# Mutating a minibinder against a nuclear transport factor 2 family protein

The target was a nuclear transport factor 2 family protein from the Terrabacteria group.

Target sequence: MSDLDELRDRYHRSVEALITGDPEPQKPLWSRRDDVTLANPYGPPVKGWDRVCEVAARAASRLREGEGLTFDRISAYEAGDLAYEVGIQRFRAKLDGADDLSPVALRVTTVFRREDDGWKIVHRHADTLPEAQAT

Starting binder sequence: SELAEALKALAHEIVKRFPGSAVGFYAMGTIDVVEELEEKGEDTAENLAEAAEEFLDFVENVPPSQDLPENVEFARKELKKMLARVRAAI

Here is the predicted structure of the unmutated complex.
Amino acid sequence: MSDLDELRDRYHRSVEALITGDPEPQKPLWSRRDDVTLANPYGPPVKGWDRVCEVAARAASRLREGEGLTFDRISAYEAGDLAYEVGIQRFRAKLDGADDLSPVALRVTTVFRREDDGWKIVHRHADTLPEAQAT
Amino acid sequence: SELAEALKALAHEIVKRFPGSAVGFYAMGTIDVVEELEEKGEDTAENLAEAAEEFLDFVENVPPSQDLPENVEFARKELKKMLARVRAAI
Repeated sequence: MSDLDELRDRYHRSVEALITGDPEPQKPLWSRRDDVTLANPYGPPVKGWDRVCEVAARAASRLREGEGLTFDRISAYEAGDLAYEVGIQRFRAKLDGADDLSPVALRVTTVFRREDDGWKIVHRHADTLPEAQAT
Repeated sequence: SELAEALKALAHEIVKRFPGSAVGFYAMGTIDVVEELEEKGEDTAENLAEAAEEFLDFVENVPPSQDLPENVEFARKELKKMLARVRAAI
């Protein structure tokens, strides 16, 4: 398993923690440089490690009892010191104090960069996936 | 403040009605805006009124349906009432 594959695995496990309200496993996976960016499904995109961590923590605070996380990878690419993946993250969680689990589906692009001490997350863009369902 | 609570109440009802959707996530973002203002001590009448106006514009222009649930309509009317009081005082 490559160093990038290990980071991808740790990243997806960190989302399992985040949907239960715990942002801490994800924070150290991000580059500490000031050019990192996070674009969650709501709120403006933010830049810089401190701002990314603040936004991740607030997003986690809106999520409780998350379960059933899957990631259906559509594409992944690696060239030199840059890599990305695109896919659909699906899970169920209690949103903002709701009593019931609600399904969430997100289109997610995550960009990774090889730095002196290993691969790091440098960008995540997550947006809602409109539900197209036969009724 | 009464305005902040009315804004969060409407946003919460929208999250409950549209959980996990773009509409619901927008409402969660509005709750984040209000709470961040409160944490920073920037929850002035003007800042809260602007947030309320932005959210009311969103709610009134997003759903194609004219029939919102009664709890959402009640919360929307309460927010409009509090906003009008605050704007009259500013």

All structures and binding effects described here were computed, and none should be taken as an experimental result.

## 1. Leu68 to Lys

Leu68 sat in a loop of the starting binder, the first template, without any lasting target contact. Swapped into that template, lysine boosted predicted binding.

Lys68 hydrogen-bonded to the backbone of target Gln133, and the binder shifted. Its Val15 now met target Asp96, its Tyr26 met target Gly43, and its Ala22 backbone hydrogen-bonded to target Thr128. A long polar side chain probably suited the target's C-terminal tail, though the new seating may have mattered as much. This variant became the template.

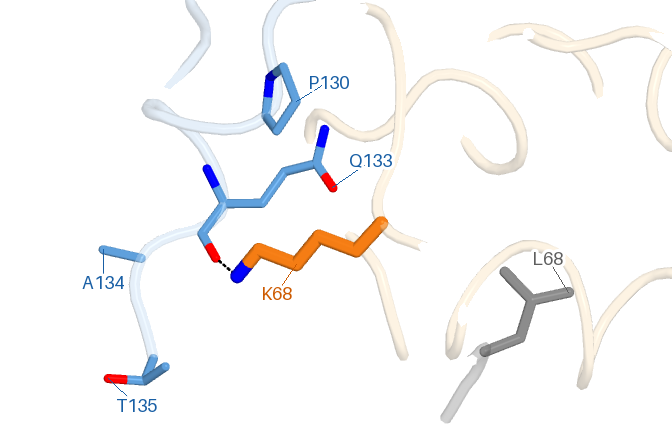
Leu68 to Lys near target Pro130 and Gln133, with the old binder laid onto the new pose, the old side chain gray, the new one orange and target residues blue. Each close-up shows one of several predicted models, with close polar atoms joined by dashes; the text goes by what most predictions agree on, which may be fewer bonds.

## 2. Ala22 to Gly

Ala22, in the binder's helix 2, made a backbone hydrogen bond to target Thr128. With glycine there, predicted binding went up against the template.

That bond remained, while binder Asp67 gained one to target Thr128 and the backbones of binder Gln66 and Lys68 bonded to target Gln133. Removing the methyl group may have let helix and loop settle closer to the target. Gly22 was carried forward.

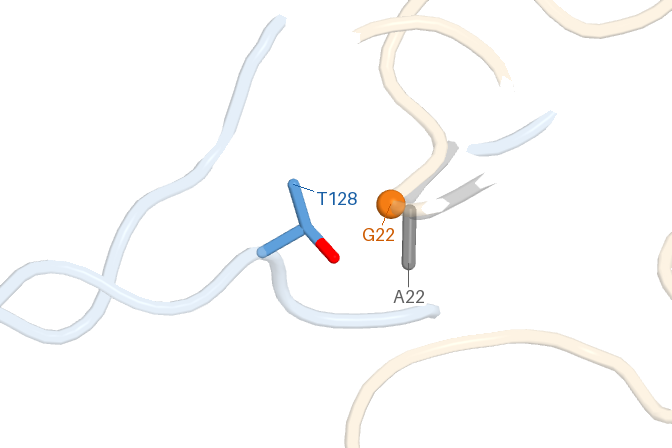
Ala22 to Gly beside target Thr128.

## 3. Ser21 to Leu

Ser21, in the binder loop just before helix 2, rested against target Gln133. With leucine present, the binder's hold was predicted to loosen sharply.

No reliable placement of the binder emerged, so there were no new contacts to interpret. A bulky hydrocarbon may simply not have fitted where the small polar serine did. The template kept Ser21.

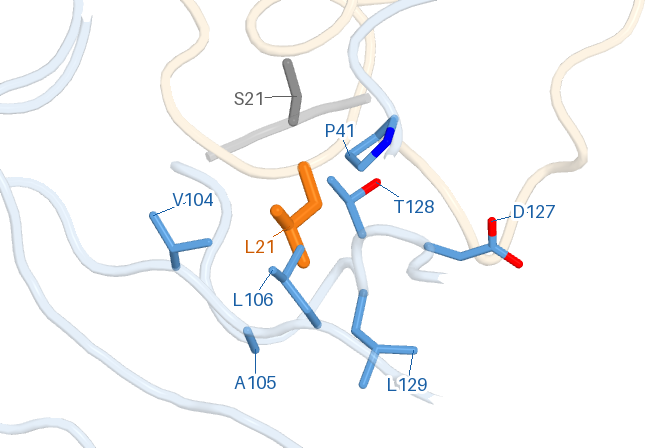
Ser21 to Leu, laid onto the earlier design's pose, near target Pro41, Val104 and Thr128.

## 4. Lys68 to Tyr

Binder Lys68 lay against target Pro130 and Gln133, hydrogen-bonding to the latter through both backbone and side chain. The tyrosine variant was expected to bind more weakly than the template.

Tyr68 still touched target Pro130 and bonded to the backbone of target Ala132, but it let go of Gln133. Binder Asp67 also lost its bond to target Thr128. The rigid ring seemed to follow the tail less well than a flexible chain, and lysine stayed.

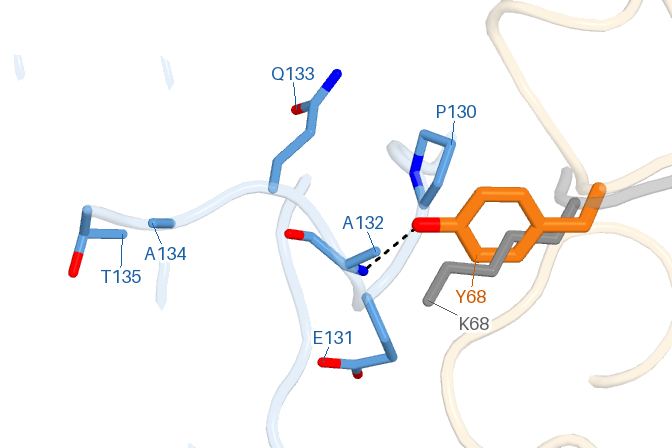
Lys68 to Tyr alongside target Pro130, Ala132 and Gln133.

## 5. Phe25 to Tyr

Phe25, on binder helix 2, nestled against target Pro41, Val104 and Thr128. Introducing tyrosine severely impaired modelled binding.

The ring kept those partners and added target Tyr42, but the backbone hydrogen bond between binder Tyr26 and target Pro41 disappeared. Burying a hydroxyl in a largely nonpolar site is costly, and it may also have nudged the helix. Phe25 was retained.

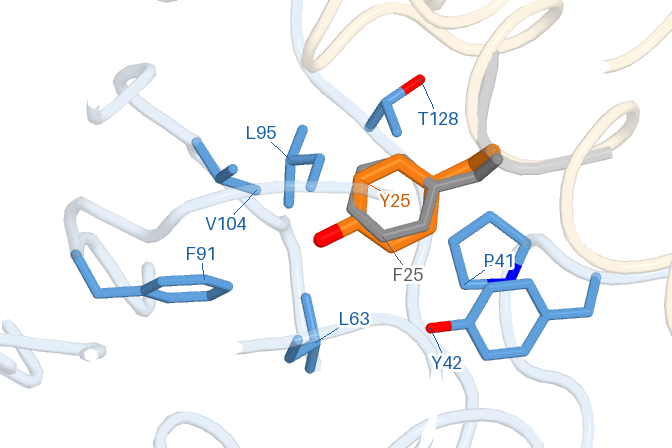
Phe25 to Tyr among target Pro41, Tyr42, Val104 and Thr128.

## 6. Gly22 to Leu

Binder Gly22 held target Thr128 through a backbone hydrogen bond. With leucine in its place, computed binding fell far below the template's.

The complex could not be modelled with any certainty. Since glycine had already outdone alanine, the simplest reading was that this close approach left little room for a side chain. Glycine stayed.

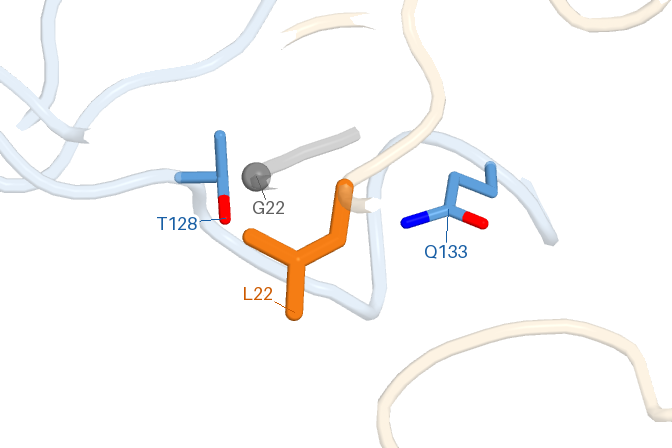
Gly22 to Leu near target Thr128 and Gln133.

## 7. Gln66 to Leu

Gln66, in a binder loop, leaned on target Asp127 while its backbone hydrogen-bonded to target Thr128 and Gln133. Once leucine was present, the predicted grip loosened greatly.

Leu66 kept the Asp127 and Thr128 contacts but lost the bond to Gln133. The bonds from binder Tyr26 to target Pro41 and binder Asp67 to target Thr128 went too. Leucine's branched shape may have disturbed the seating of the loop, and the mutation was dropped.

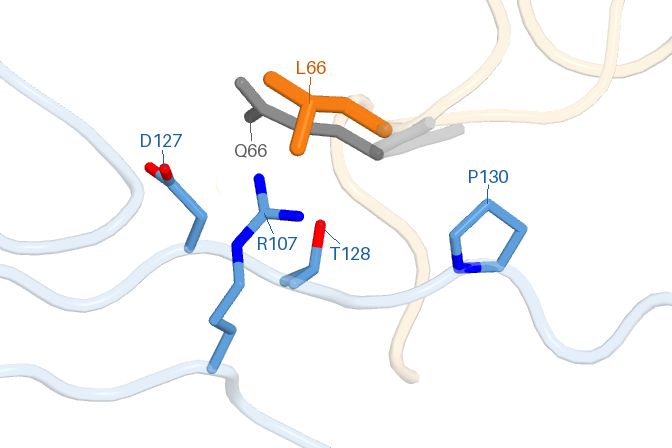
Gln66 to Leu with target Arg107, Asp127, Thr128 and Pro130.

## 8. Gly29 to Tyr

Gly29, on binder helix 2, only grazed target Tyr42. The tyrosine variant was predicted to bind far more strongly than the template.

The new ring lay across target Tyr42, Gly43 and Pro44. Binder Tyr26 also reached Pro44, and binder Asn71 hydrogen-bonded to the backbone of target Ala134. In exchange, Tyr26 lost its backbone bond to target Pro41, and binder Asp32 left target Arg58. The ring probably filled vacant space over the target loop, and replacing glycine may also have steadied the helix. This variant became the template.

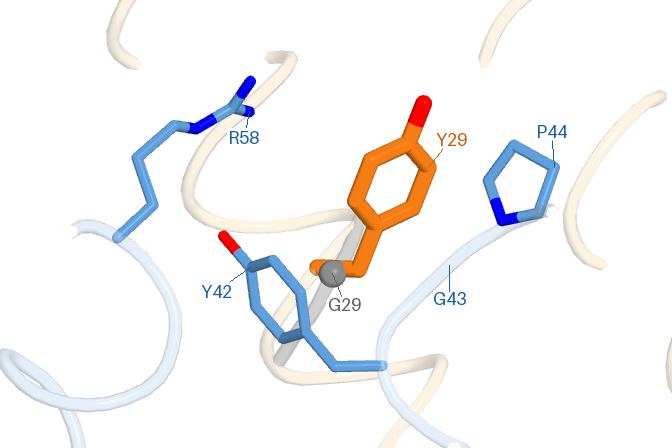
Gly29 to Tyr beside target Tyr42, Gly43 and Pro44.

## 9. Glu36 to Arg

Glu36, further along binder helix 2, made only glancing contact with target Arg58. Placed in the template, arginine did not appreciably alter predicted binding.

Arg36 lay against Arg58, bringing two positive charges together. Added contact may have offset the repulsion, or solvent may have screened it. The template was unchanged.

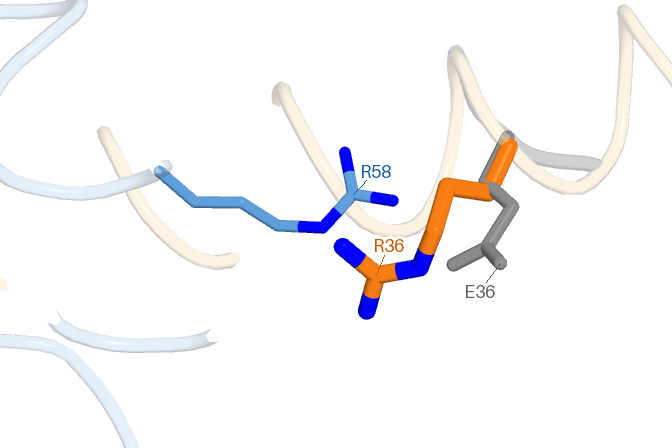
Glu36 to Arg next to target Arg58.

## 10. Phe18 to Ile

Phe18, in a binder loop, just brushed target Ala134. With isoleucine there, predicted binding was flat against the template.

Ile18 had no persistent partner, and binder Gln66 lost its hydrogen bond to target Asp127. Neither the ring nor that bond appeared to contribute much. The mutation was not kept.

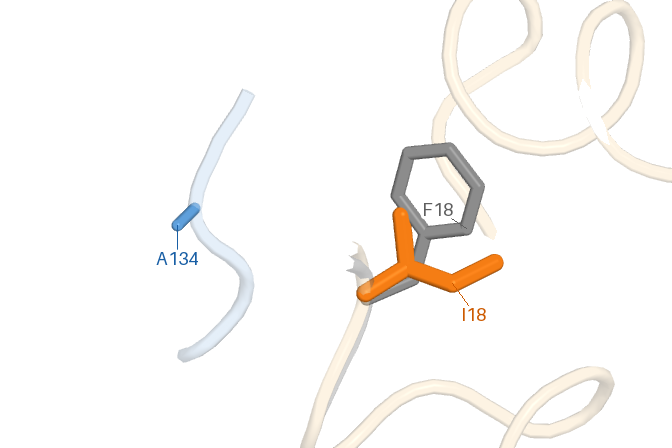
Phe18 to Ile near target Ala134.

## 11. Ile31 to Leu

Ile31, on binder helix 2, was only just within reach of target Arg62 and Asp96. With leucine present, the modelled hold stayed about the same.

Leu31 settled against Arg62, but rearranging the branches of an equally large hydrophobic side chain probably buried little extra surface. Ile31 remained.

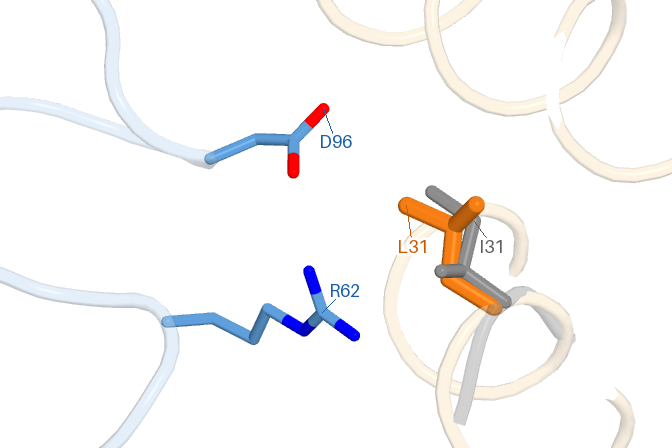
Ile31 to Leu with target Arg62 and Asp96.

## 12. Lys68 to Arg

Binder Lys68 still touched target Pro130 and Gln133, with backbone and side-chain hydrogen bonds to the latter. The arginine variant was expected to bind on par with the template.

Arg68 preserved the packing and the bond from its own backbone. The side-chain bond was lost, as was the one from binder Asn71 to target Ala134. A long, flexible, positive residue lying along the tail thus seemed to matter more than either lost bond. Lysine was retained.

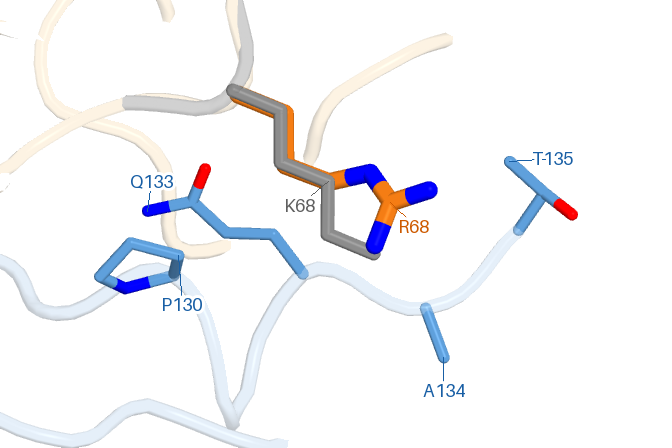
Lys68 to Arg alongside target Pro130, Gln133 and Ala134.

## 13. Glu36 to Gln

Binder Glu36 had little more than a passing contact with target Arg58. Swapping glutamine into the template left computed binding essentially unaltered.

Gln36 touched Arg58 and hydrogen-bonded to it, while binder Gln66 lost its bond to target Asp127. Negative, positive and neutral residues had now fared alike, suggesting that charge counted for little here. Glu36 stayed.

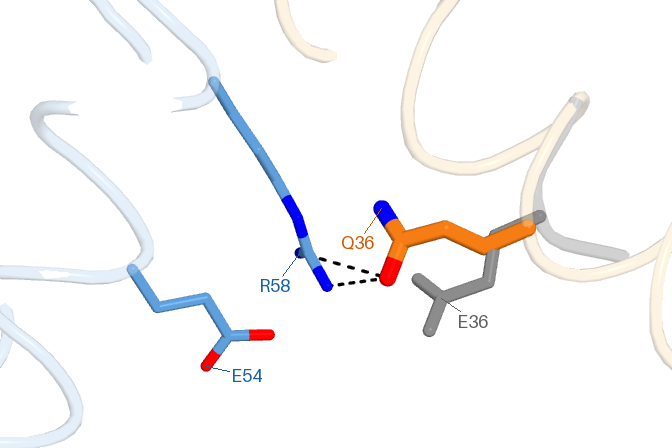
Glu36 to Gln near target Glu54 and Arg58.

## 14. Met28 to Glu

Met28, on binder helix 2, fitted against target Tyr42, Arg62 and Asp96. With glutamate on the binder, predicted binding was down steeply.

No dependable binding mode was found, so the cause remained conjecture. Glutamate would have put a charge where methionine offered nonpolar packing, and close to the acidic Asp96, a cost that nearby Arg62 apparently could not repay. Methionine was kept.

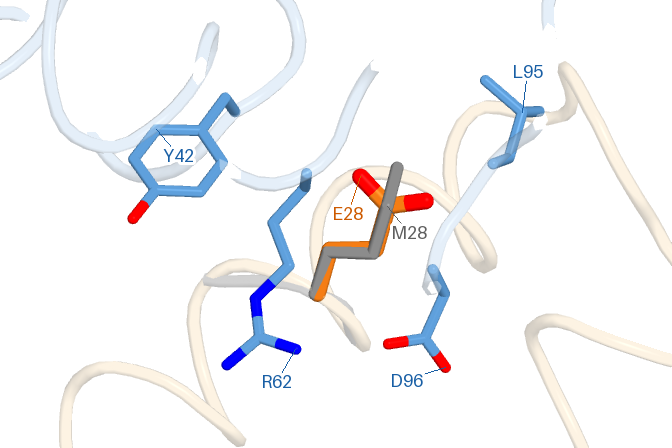
Met28 to Glu, laid onto the earlier design's pose, among target Tyr42, Arg62, Leu95 and Asp96.

## 15. Gln66 to Met

In this template, binder Gln66 touched and hydrogen-bonded to target Asp127, and its backbone bonded to target Thr128 and Gln133. With methionine in place, the binder's grip was predicted to hold.

Met66 kept the packing and the backbone bonds without bonding to Asp127, although binder Lys68 no longer rested on target Gln133. Set beside leucine's result on an earlier template, this suggested that a slender, flexible chain mattered more than the amide. Gln66 remained.

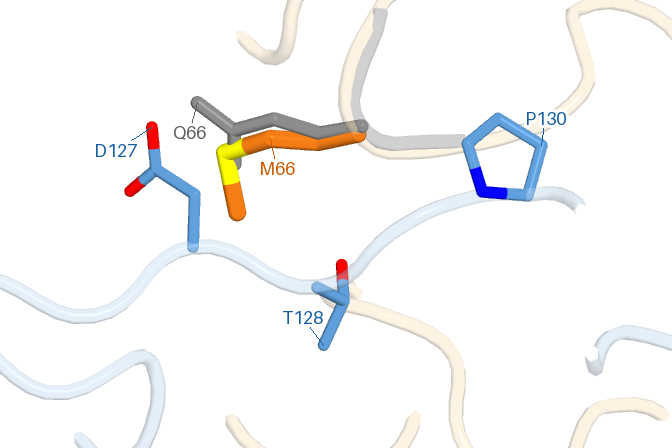
Gln66 to Met beside target Asp127, Thr128 and Pro130.

## 16. Asn71 to Ala

Asn71, on binder helix 4, hydrogen-bonded to the backbone of target Ala134. The alanine variant was expected to bind about as well as the template.

Ala71 made no stable target contact. A bond so near the end of the target chain was probably worth little more than a bond to water. The template kept asparagine.

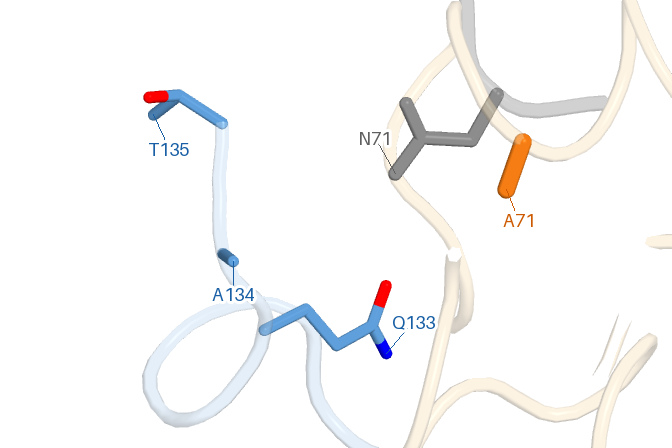
Asn71 to Ala near target Gln133, Ala134 and Thr135.

## 17. Tyr26 to Phe

Tyr26, on binder helix 2, covered target Gly43 and Pro44. Substituting phenylalanine made no real difference to modelled binding.

Phe26 kept both contacts, and binder Val15 picked up target Leu95. The ring seemed to do the work, with the hydroxyl dispensable. The mutation was not carried forward.

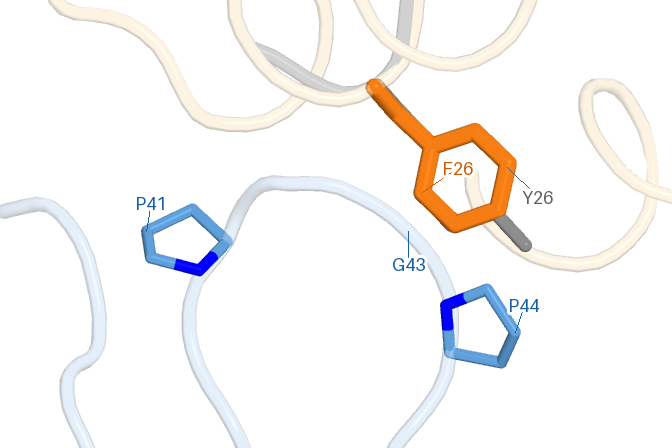
Tyr26 to Phe with target Pro41, Gly43 and Pro44.

## 18. Ser21 to Pro

Binder Ser21 still lay against target Gln133 at the entrance to helix 2. With proline there, predicted binding dropped far below the template's.

The binder moved, with Pro21 touching target Thr128 and making a backbone hydrogen bond to target Tyr42. Binder Val15 and Phe25 reached target Leu95, and binder Tyr26 traded target Gly43 for Tyr42. However, Phe25 left target Pro41, and binder Gly22 lost its bond to Thr128. Like leucine, proline may have been a poor fit for a tight spot suited to a small polar residue. Serine stayed.

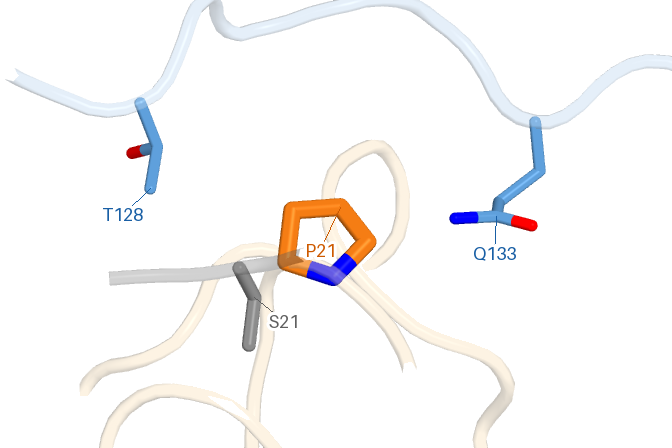
Ser21 to Pro near target Thr128 and Gln133.

## 19. Val15 to Lys

Val15, on binder helix 1, sat against target Asp96. With lysine present, the binder's hold was predicted to loosen.

Lys15 kept that contact and formed a salt bridge with Asp96, but binder His12 lost its hydrogen bond to the same residue. The new ion pair may not have covered the cost of displacing histidine and shedding water. Valine was retained.

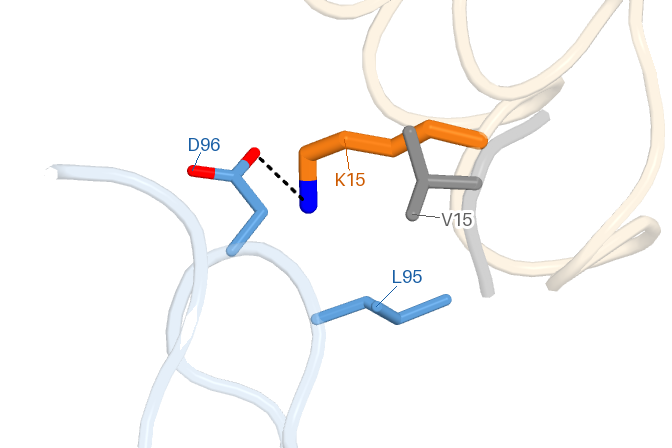
Val15 to Lys beside target Leu95 and Asp96.

## What this target wants from a binder

The best design overall combined Leu68 to Lys, Ala22 to Gly and Gly29 to Tyr. It was predicted to bind far better than the starting binder, through a confidently modelled interface.

Final binder sequence: SELAEALKALAHEIVKRFPGSGVGFYAMYTIDVVEELEEKGEDTAENLAEAAEEFLDFVENVPPSQDKPENVEFARKELKKMLARVRAAI

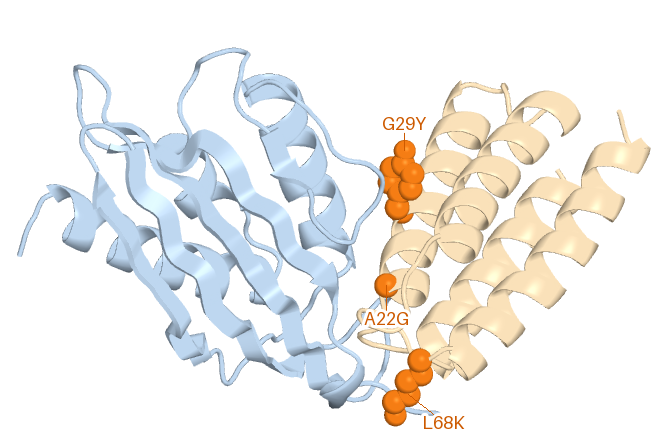
The whole final complex, with the target pale blue, the binder pale orange and the side chains that differ from the start as orange spheres.

The predictions favored an interface built on binder helix 2. It offered glycine at 22 beside target Thr128, phenylalanine at 25 against target Pro41 and Val104, and uncharged methionine at 28 against target Tyr42. Aromatic rings at 26 and 29 covered the target loop from Tyr42 to Pro44. Binder Asp32 and Glu35 formed salt bridges with target Arg62, though neither was mutated to test its worth.

Along the target's tail, the predictions favored serine at binder position 21, glutamine or methionine at 66, and lysine or arginine at 68, with the loop's backbone hydrogen bonds intact. Binder positions 18, 31, 36 and 71 were indifferent to the mutations tried.

They disfavored leucine at binder positions 21, 22 and 66, proline at 21, tyrosine at 25 and 68, glutamate at 28 and lysine at 15. An added contact was no guarantee of better predicted binding, particularly when it displaced contacts the binder already had.